Student: What is the target, and where is the site?

Tutor: It is a HicA-family addiction module toxin from Pirellulaceae, possibly just one domain of the protein. The site spans parts of its helices, strands and loops, mixing charged side chains with hydrophobic ones.

Student: The target sequence is: MGNQPQLPAREVIRKLKTFGFEKDRQKGSHVVMRNDSTGRSVTIPDHGNKPIRKGTLNSILRQSGVDPDAFWNA

The starting binder, an antibody Fv, is: VH: QVQLVESGGNVVQPGRSLRLSCTASGFTFSSYDIHWVRQAPDKGLEWVAIISNQGYMKFYADSVKGRFTISRDNSKDTLYLQMNSLRAEDTAVYYCAKMIGGKSPPRDKDVWGQGTTVTVSS VL: DIQMTQSPSTLSASVGDRVTITCRASQSVKDSLAWYQQKPGKAPKLLIYKASTLHSGVPSRFSGSGSGTEFTLTISGLQPDDFATYYCQQKYDSFTFGQGTKVEIK

Backbone model:
Amino acid sequence: MGNQPQLPAREVIRKLKTFGFEKDRQKGSHVVMRNDSTGRSVTIPDHGNKPIRKGTLNSILRQSGVDPDAFWNA
Amino acid sequence: QVQLVESGGNVVQPGRSLRLSCTASGFTFSSYDIHWVRQAPDKGLEWVAIISNQGYMKFYADSVKGRFTISRDNSKDTLYLQMNSLRAEDTAVYYCAKMIGGKSPPRDKDVWGQGTTVTVSS
Amino acid sequence: DIQMTQSPSTLSASVGDRVTITCRASQSVKDSLAWYQQKPGKAPKLLIYKASTLHSGVPSRFSGSGSGTEFTLTISGLQPDDFATYYCQQKYDSFTFGQGTKVEIK
Repeated sequence: MGNQPQLPAREVIRKLKTFGFEKDRQKGSHVVMRNDSTGRSVTIPDHGNKPIRKGTLNSILRQSGVDPDAFWNA
Repeated sequence: QVQLVESGGNVVQPGRSLRLSCTASGFTFSSYDIHWVRQAPDKGLEWVAIISNQGYMKFYADSVKGRFTISRDNSKDTLYLQMNSLRAEDTAVYYCAKMIGGKSPPRDKDVWGQGTTVTVSS
Repeated sequence: DIQMTQSPSTLSASVGDRVTITCRASQSVKDSLAWYQQKPGKAPKLLIYKASTLHSGVPSRFSGSGSGTEFTLTISGLQPDDFATYYCQQKYDSFTFGQGTKVEIK
């Protein structure tokens, strides 16, 4: 997994949409996205242009089940 | 003639590996998420894993996580289950299944294979 | 994973009876609930999805109800073909099955 760039929430959301995730609801600054076909939901902290921390992004990717290489290339 | 057919079931010793295959026909395999479901002798159904239509998303039941790997080759209309570090509790009939949901196209149907039997014993 | 608990585990009934099987989820699965029928040596057959939608070709004596955490399958006017094991399955997260309910002839 080399040194990956950090992404703002809008870019993470955009990438997840290409894998069938859609915005389900929002809890304050947290956006919940769900893929109804695979039965998975992920929560994304949206702080505008501030990048999502590496550990949080890794957790989002793990919860989403999306192949990391496919995610980064999306 | 929509069909899923499992193969590769066998009798193996604990700690060994086995690979199951599931071949699809009569529908566009690459359009659908596919599941593995198992059933131990005289027991209920247990969901095992799902793989998304293009293979980019995979999920596993806690009981098999880290030991089993689901994969697919859409050019061969084939689904696979690689089972490593097999245990006696993995003994079951293994089904592959195309399951419909609320967003399924009209006239779409559940499709299950006949099952393939895996026995893990000394 | 979401746990699915069916009751009863076994049910004895006669042809013509109205039988009800319940399924409880450990947390809300909204309406993402399916019911399956299985006979010995055969793959499961889908009866109902989205809690209450009858699958194509399934007799209307089968009906499903509920949402959130509590669901029921009802067979009105039990027929000989209906003696089987029934499973609920949530499709909201991790696709978990209930433990099954065997419907036996009285």

Tutor: HC and LC mark the antibody's heavy and light chains, each numbered sequentially, and unmarked residues are the target's. All structures and binding effects here are computed, with no measurement behind them. Each round is compared with the parent, the best design so far.

Student: The first swap is serine in place of LC Tyr92, which rests against Arg34 and hydrogen-bonds to it through the backbone. What happens?

Tutor: Predicted binding is weaker. The variant has no reliable pose, so any reason is tentative, but serine may be too small to replace the ring.

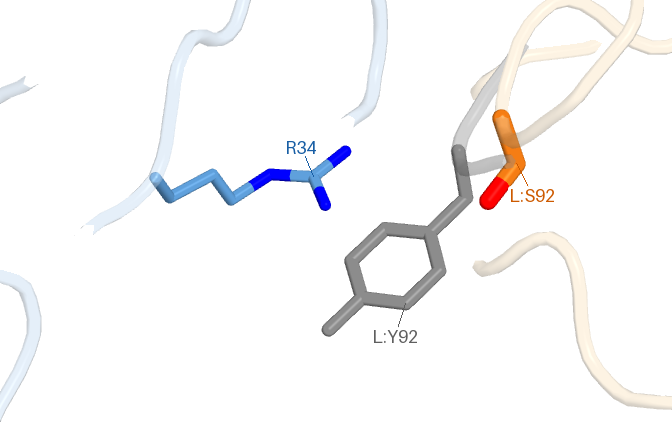
Serine in place of LC Tyr92 near Arg34, with the old side chain gray, the new one orange and target residues blue. Here and below, any dashes link polar atoms that lie close in one sampled model; the description keeps to bonds found in a majority of the models.

Student: What about tyrosine in place of HC Phe59, the CDR-H2 ring lying against Thr38, Arg40, Ser64 and Gly65?

Tutor: Predicted binding is about the same, so the parent stays. Tyrosine packs against Arg40 and hydrogen-bonds to it but gives up the other contacts. HC Met57 also reaches Asn35, and HC Lys58 makes a backbone bond with Gly65. Gains and losses may cancel.

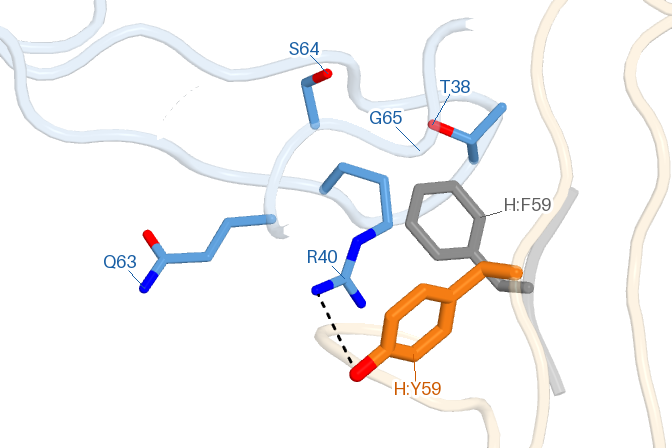
Tyrosine in place of HC Phe59, with Thr38, Arg40, Ser64 and Gly65.

Student: In CDR-H3, HC Lys103 touches Asp36 and forms a salt bridge with it. How does histidine in place of that lysine fare?

Tutor: It gives weaker predicted binding and an uncertain placement. Histidine is shorter and mostly neutral, so it probably serves an acidic partner less well.

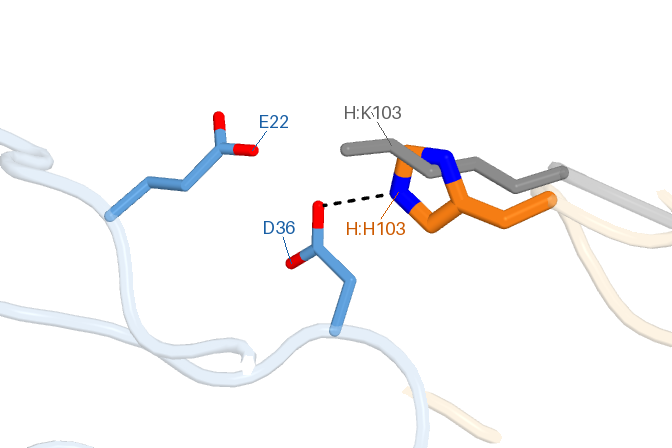
Histidine in place of HC Lys103, with Glu22 and Asp36.

Student: Next is arginine in place of LC Lys30, in CDR-L1. The lysine sits near Arg25, another positive charge.

Tutor: Predicted binding is much stronger, and this becomes the parent. Arginine forms a salt bridge with Asp24, though it lies near both Arg25 and Arg34. Its broad, charged tip may reach the aspartate well enough to outweigh the repulsion.

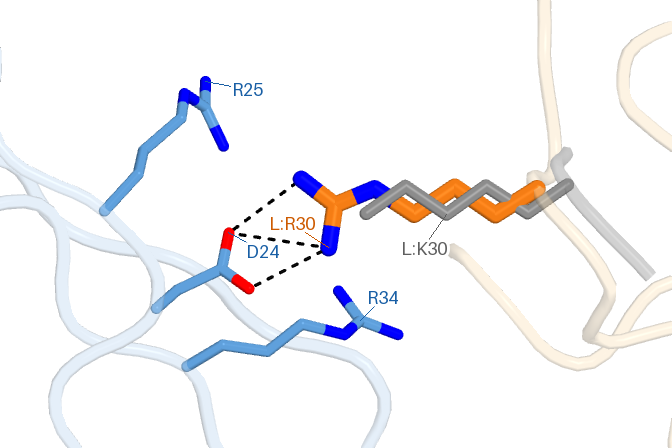
Arginine in place of LC Lys30, with Asp24, Arg25 and Arg34.

Student: In this parent, HC Lys103 only grazes Glu22 and Asp36. What does glutamine in place of it do?

Tutor: Predicted binding becomes much weaker. Glutamine brushes Asp36 and Ser37, and such light contacts hardly explain the drop. As with histidine, losing a positive charge near acidic residues may be the cost.

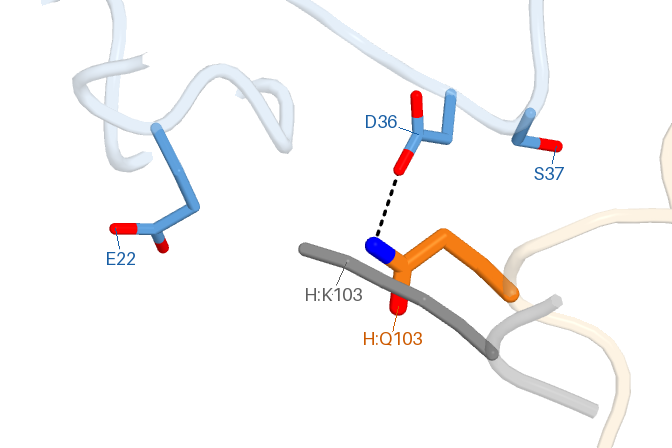
Glutamine in place of HC Lys103, with Glu22, Asp36 and Ser37.

Student: And aspartate in place of HC Phe59, which still contacts Thr38, Arg40, Ser64 and Gly65?

Tutor: The result is much weaker predicted binding, with no trustworthy pose. Aspartate could in principle pair with Arg40, but a small charged group probably cannot replace the ring's broad surface.

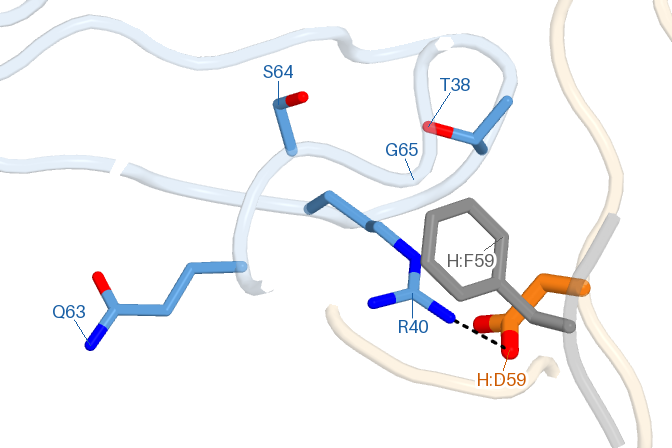
Aspartate in place of HC Phe59, with Thr38, Arg40, Ser64 and Gly65.

Student: HC Asp33, in CDR-H1, hydrogen-bonds to Ser37. What follows from arginine in place of that aspartate?

Tutor: Predicted binding is far weaker, and the model cannot place the antibody with confidence. Arginine likely removes the acceptor for the serine's hydroxyl and crowds the spot, though size and charge change together here.

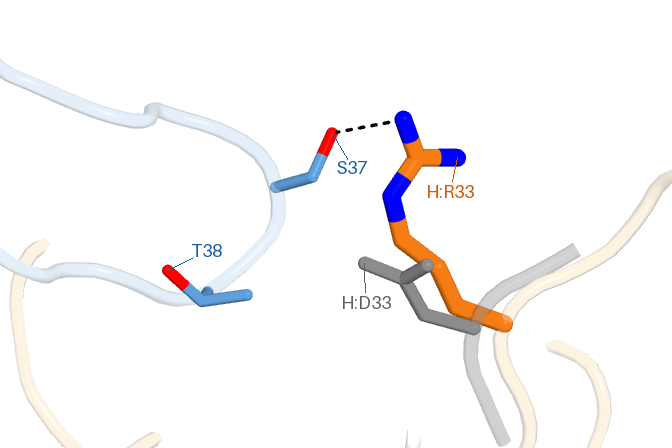
Arginine in place of HC Asp33, with Ser37 and Thr38.

Student: Then comes phenylalanine in place of HC Met57, which nestles among Phe19, Phe21, Thr38, Gly65 and Val66.

Tutor: That leaves predicted binding much weaker. No dependable pose emerges. The patch is largely hydrophobic, but a wide, rigid ring may not fit where flexible methionine does.

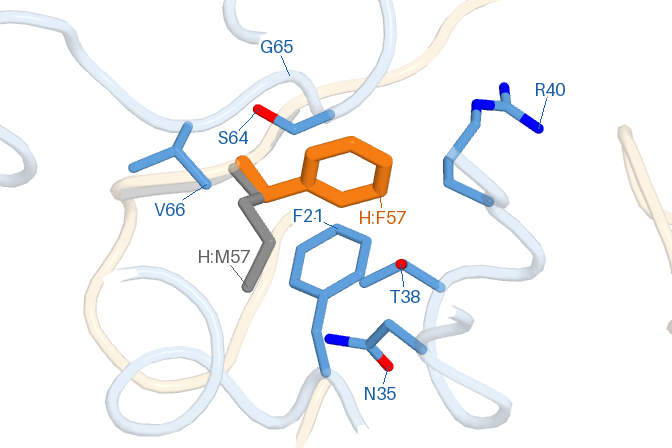
Phenylalanine in place of HC Met57, laid onto the parent's pose, with Phe21, Thr38, Gly65 and Val66.

Student: How about asparagine in place of LC Tyr92, with its packing and backbone bond to Arg34?

Tutor: Predicted binding is much weaker. Asparagine keeps the backbone bond and adds a side-chain hydrogen bond to Arg34, but the packing goes. Taken with serine, this suggests that a small polar group is a poor substitute for the ring.

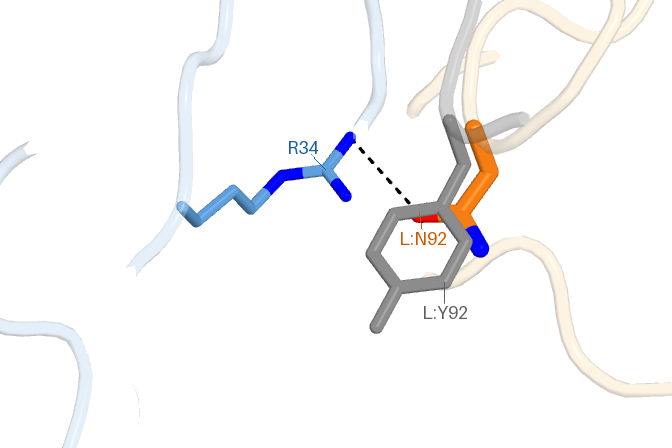
Asparagine in place of LC Tyr92, with Arg34.

Student: Now isoleucine in place of HC Met57, again starting from contacts with Phe19, Phe21, Thr38, Gly65 and Val66.

Tutor: Predicted binding is stronger, and isoleucine is carried forward. It sits against Thr38, Gly65 and Val66 without reaching either phenylalanine. The contacts alone do not explain the gain, but a compact, branched hydrophobic side chain may fit more snugly and lose less freedom on binding.

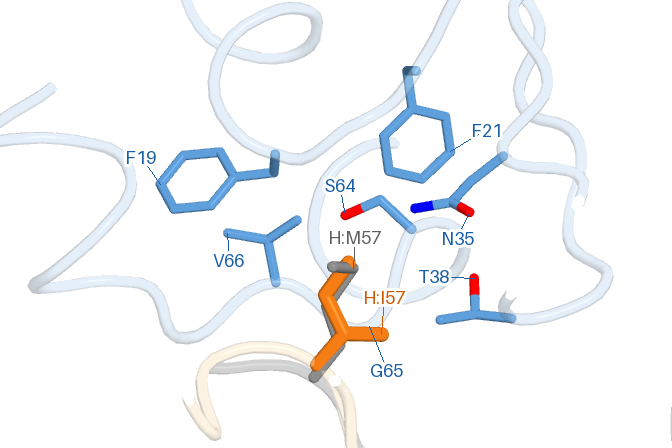
Isoleucine in place of HC Met57, with Phe19, Phe21, Thr38, Gly65 and Val66.

Student: What of threonine in place of HC Phe59, the ring covering Thr38, Arg40, Ser64 and Gly65?

Tutor: Much weaker binding is predicted. Threonine touches only Arg40. With tyrosine tolerated and aspartate not, the position seems to need a large aromatic side chain.

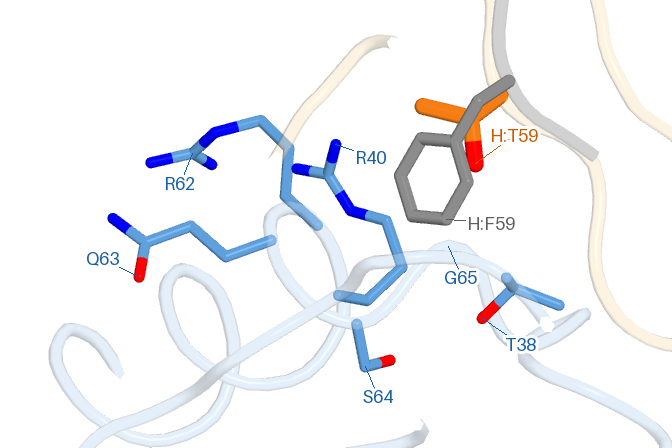
Threonine in place of HC Phe59, with Thr38, Arg40, Ser64 and Gly65.

Student: LC Ser32, in CDR-L1, has no consistent contact with the target. What does tyrosine in place of it bring?

Tutor: Stronger predicted binding, and a new parent. The ring lies against Arg34, and backbone hydrogen bonds appear from HC Lys103 to Asp36, LC Lys91 to Arg34 and LC Ser94 to Gly39. LC Arg30 is no longer close to Arg34. In exchange, HC Phe59 leaves Thr38, and HC Lys103 loses the salt bridge it has with Asp36 in the outgoing parent. An aromatic face suits arginine's flat, charged end, and may help seat the surrounding loops.

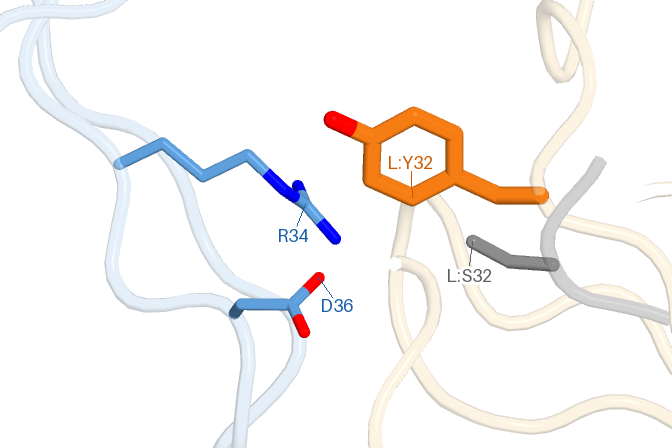
Tyrosine in place of LC Ser32, with Arg34 and Asp36.

Student: Next is glutamate in place of HC Tyr56, which leans on Phe19 and Ala70 and shares a backbone hydrogen bond with Asp67.

Tutor: Predicted binding comes out weaker. Glutamate keeps those contacts, and LC Asp93 even gains a salt bridge with Arg40. Still, a negative charge probably sits poorly on hydrophobic residues and beside Asp67.

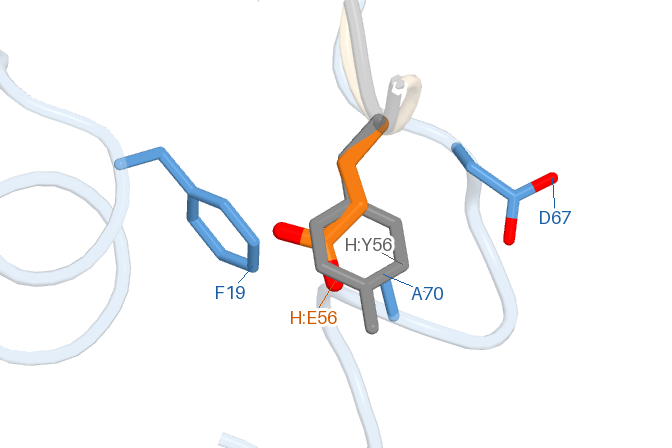
Glutamate in place of HC Tyr56, with Phe19, Asp67 and Ala70.

Student: And leucine in place of LC Ser94, in CDR-L3, whose backbone bonds to that of Gly39?

Tutor: Predicted binding is stronger, so leucine joins the parent. The backbone bond persists, and LC Asp93 gains the salt bridge with Arg40. Leucine makes no new contact itself, so it may act by shaping the loop. That is uncertain, since the same bridge also appears with the glutamate swap.

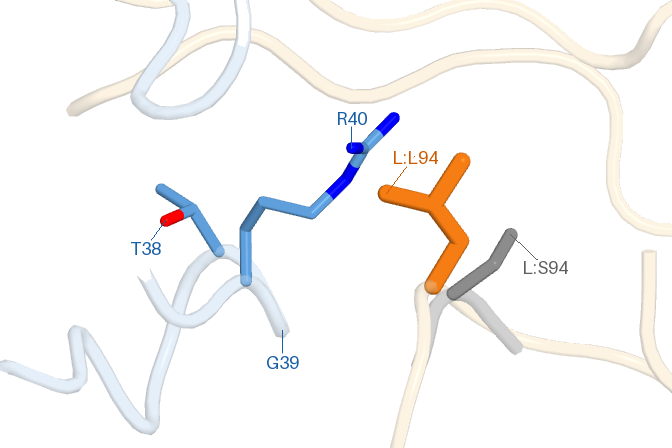
Leucine in place of LC Ser94, with Thr38, Gly39 and Arg40.

Student: What happens with serine in place of HC Ile57, now packed against Thr38, Gly65 and Val66?

Tutor: Predicted binding turns much weaker. Serine hydrogen-bonds to the Gly65 backbone, but the packing disappears, and LC Phe95 loses touch with Gly39. A polar bond apparently cannot make up for leaving this patch unfilled.

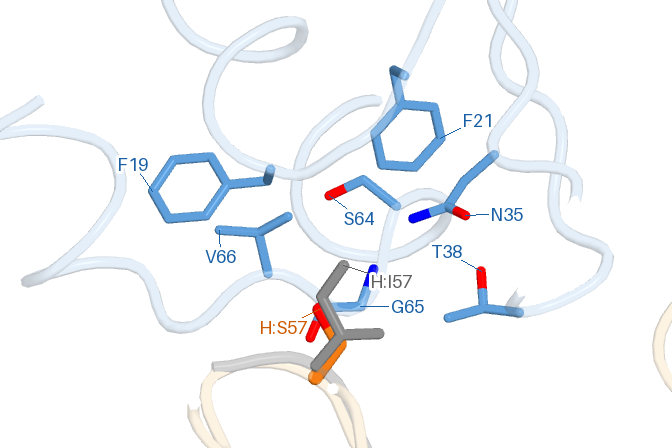
Serine in place of HC Ile57, with Thr38, Gly65 and Val66.

Student: LC Tyr92 now meets Arg34 only through its backbone bond. How does phenylalanine in place of it compare?

Tutor: Predicted binding is essentially unchanged, and tyrosine stays. The backbone bond remains, so the hydroxyl looks dispensable. The serine and asparagine results suggest that the ring matters, though they come from earlier parents.

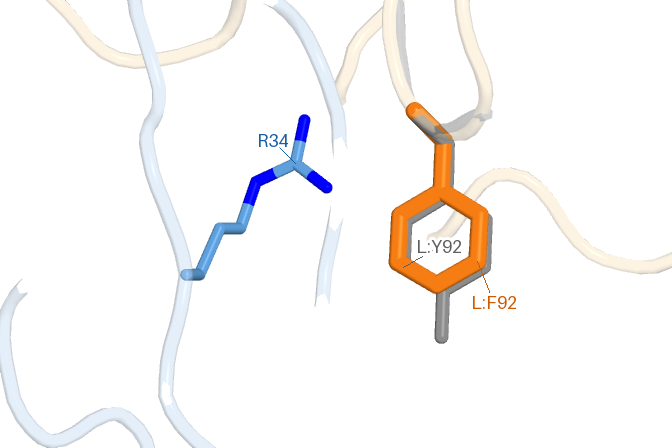
Phenylalanine in place of LC Tyr92, with Arg34.

Student: Then lysine in place of LC Arg30, which bridges to Asp24 and sits near Arg25?

Tutor: There is little change in predicted binding, and arginine is kept. Lysine loses the bridge and remains near Arg25. The contacts do not explain why arginine's earlier large advantage fades, but the swaps made since may leave the interface less dependent on it.

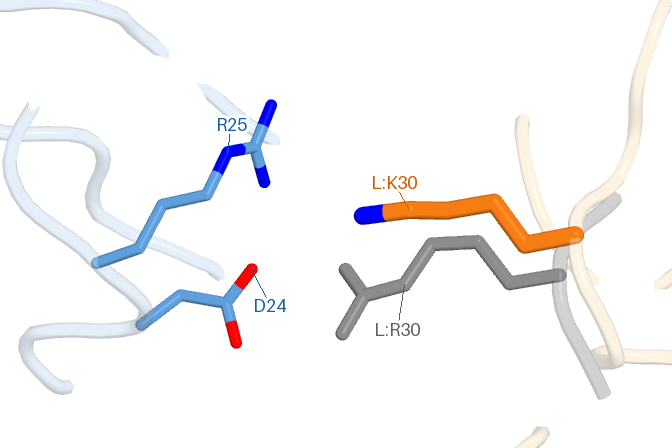
Lysine in place of LC Arg30, with Asp24 and Arg25.

Student: Which design is best overall?

Tutor: The one carrying HC Ile57, LC Arg30, LC Tyr32 and LC Leu94. Its predicted binding is much stronger than the starting antibody's, and its interface is modelled with confidence. Its sequence is: VH: QVQLVESGGNVVQPGRSLRLSCTASGFTFSSYDIHWVRQAPDKGLEWVAIISNQGYIKFYADSVKGRFTISRDNSKDTLYLQMNSLRAEDTAVYYCAKMIGGKSPPRDKDVWGQGTTVTVSS VL: DIQMTQSPSTLSASVGDRVTITCRASQSVRDYLAWYQQKPGKAPKLLIYKASTLHSGVPSRFSGSGSGTEFTLTISGLQPDDFATYYCQQKYDLFTFGQGTKVEIK

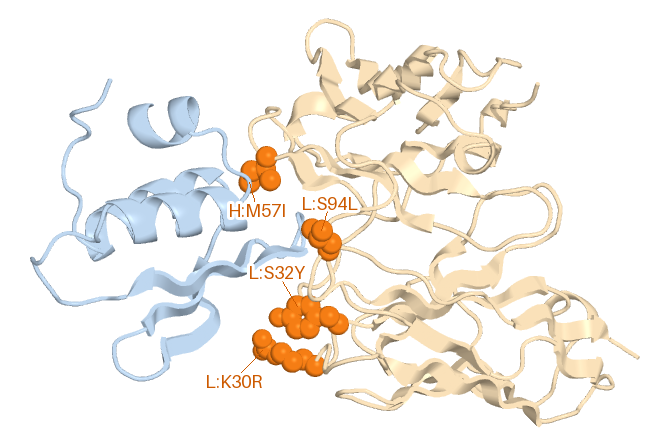
The final complex, with the target pale blue, the binder pale orange and the side chains that differ from the start as orange spheres.

Student: So what does this target want from a binder?

Tutor: In CDR-H2, the predictions favor a medium-sized hydrophobic side chain at HC 57, ideally isoleucine, against Thr38, Gly65 and Val66. They favor rings on either side, at HC 56 over Phe19 and Ala70 and at HC 59 by Arg40, Ser64 and Gly65. Around Arg34, they favor tyrosine at LC 32 and either tyrosine or phenylalanine at LC 92, with leucine at LC 94, whose backbone bonds to Gly39.

Among polar contacts, they favor keeping HC Asp33 for Ser37 and HC Lys103, which ends up bridging to Asp24 while the CDR-H3 backbone bonds to Asp36. LC Asp93 pairs with Arg40 and LC Arg30 with Asp24, although lysine at LC 30 does about as well in the final setting.

They disfavor small polar replacements at HC 57, HC 59 and LC 92, even ones that add a hydrogen bond. Also best avoided are phenylalanine at HC 57, glutamate at HC 56, arginine at HC 33 and losing the positive charge at HC 103.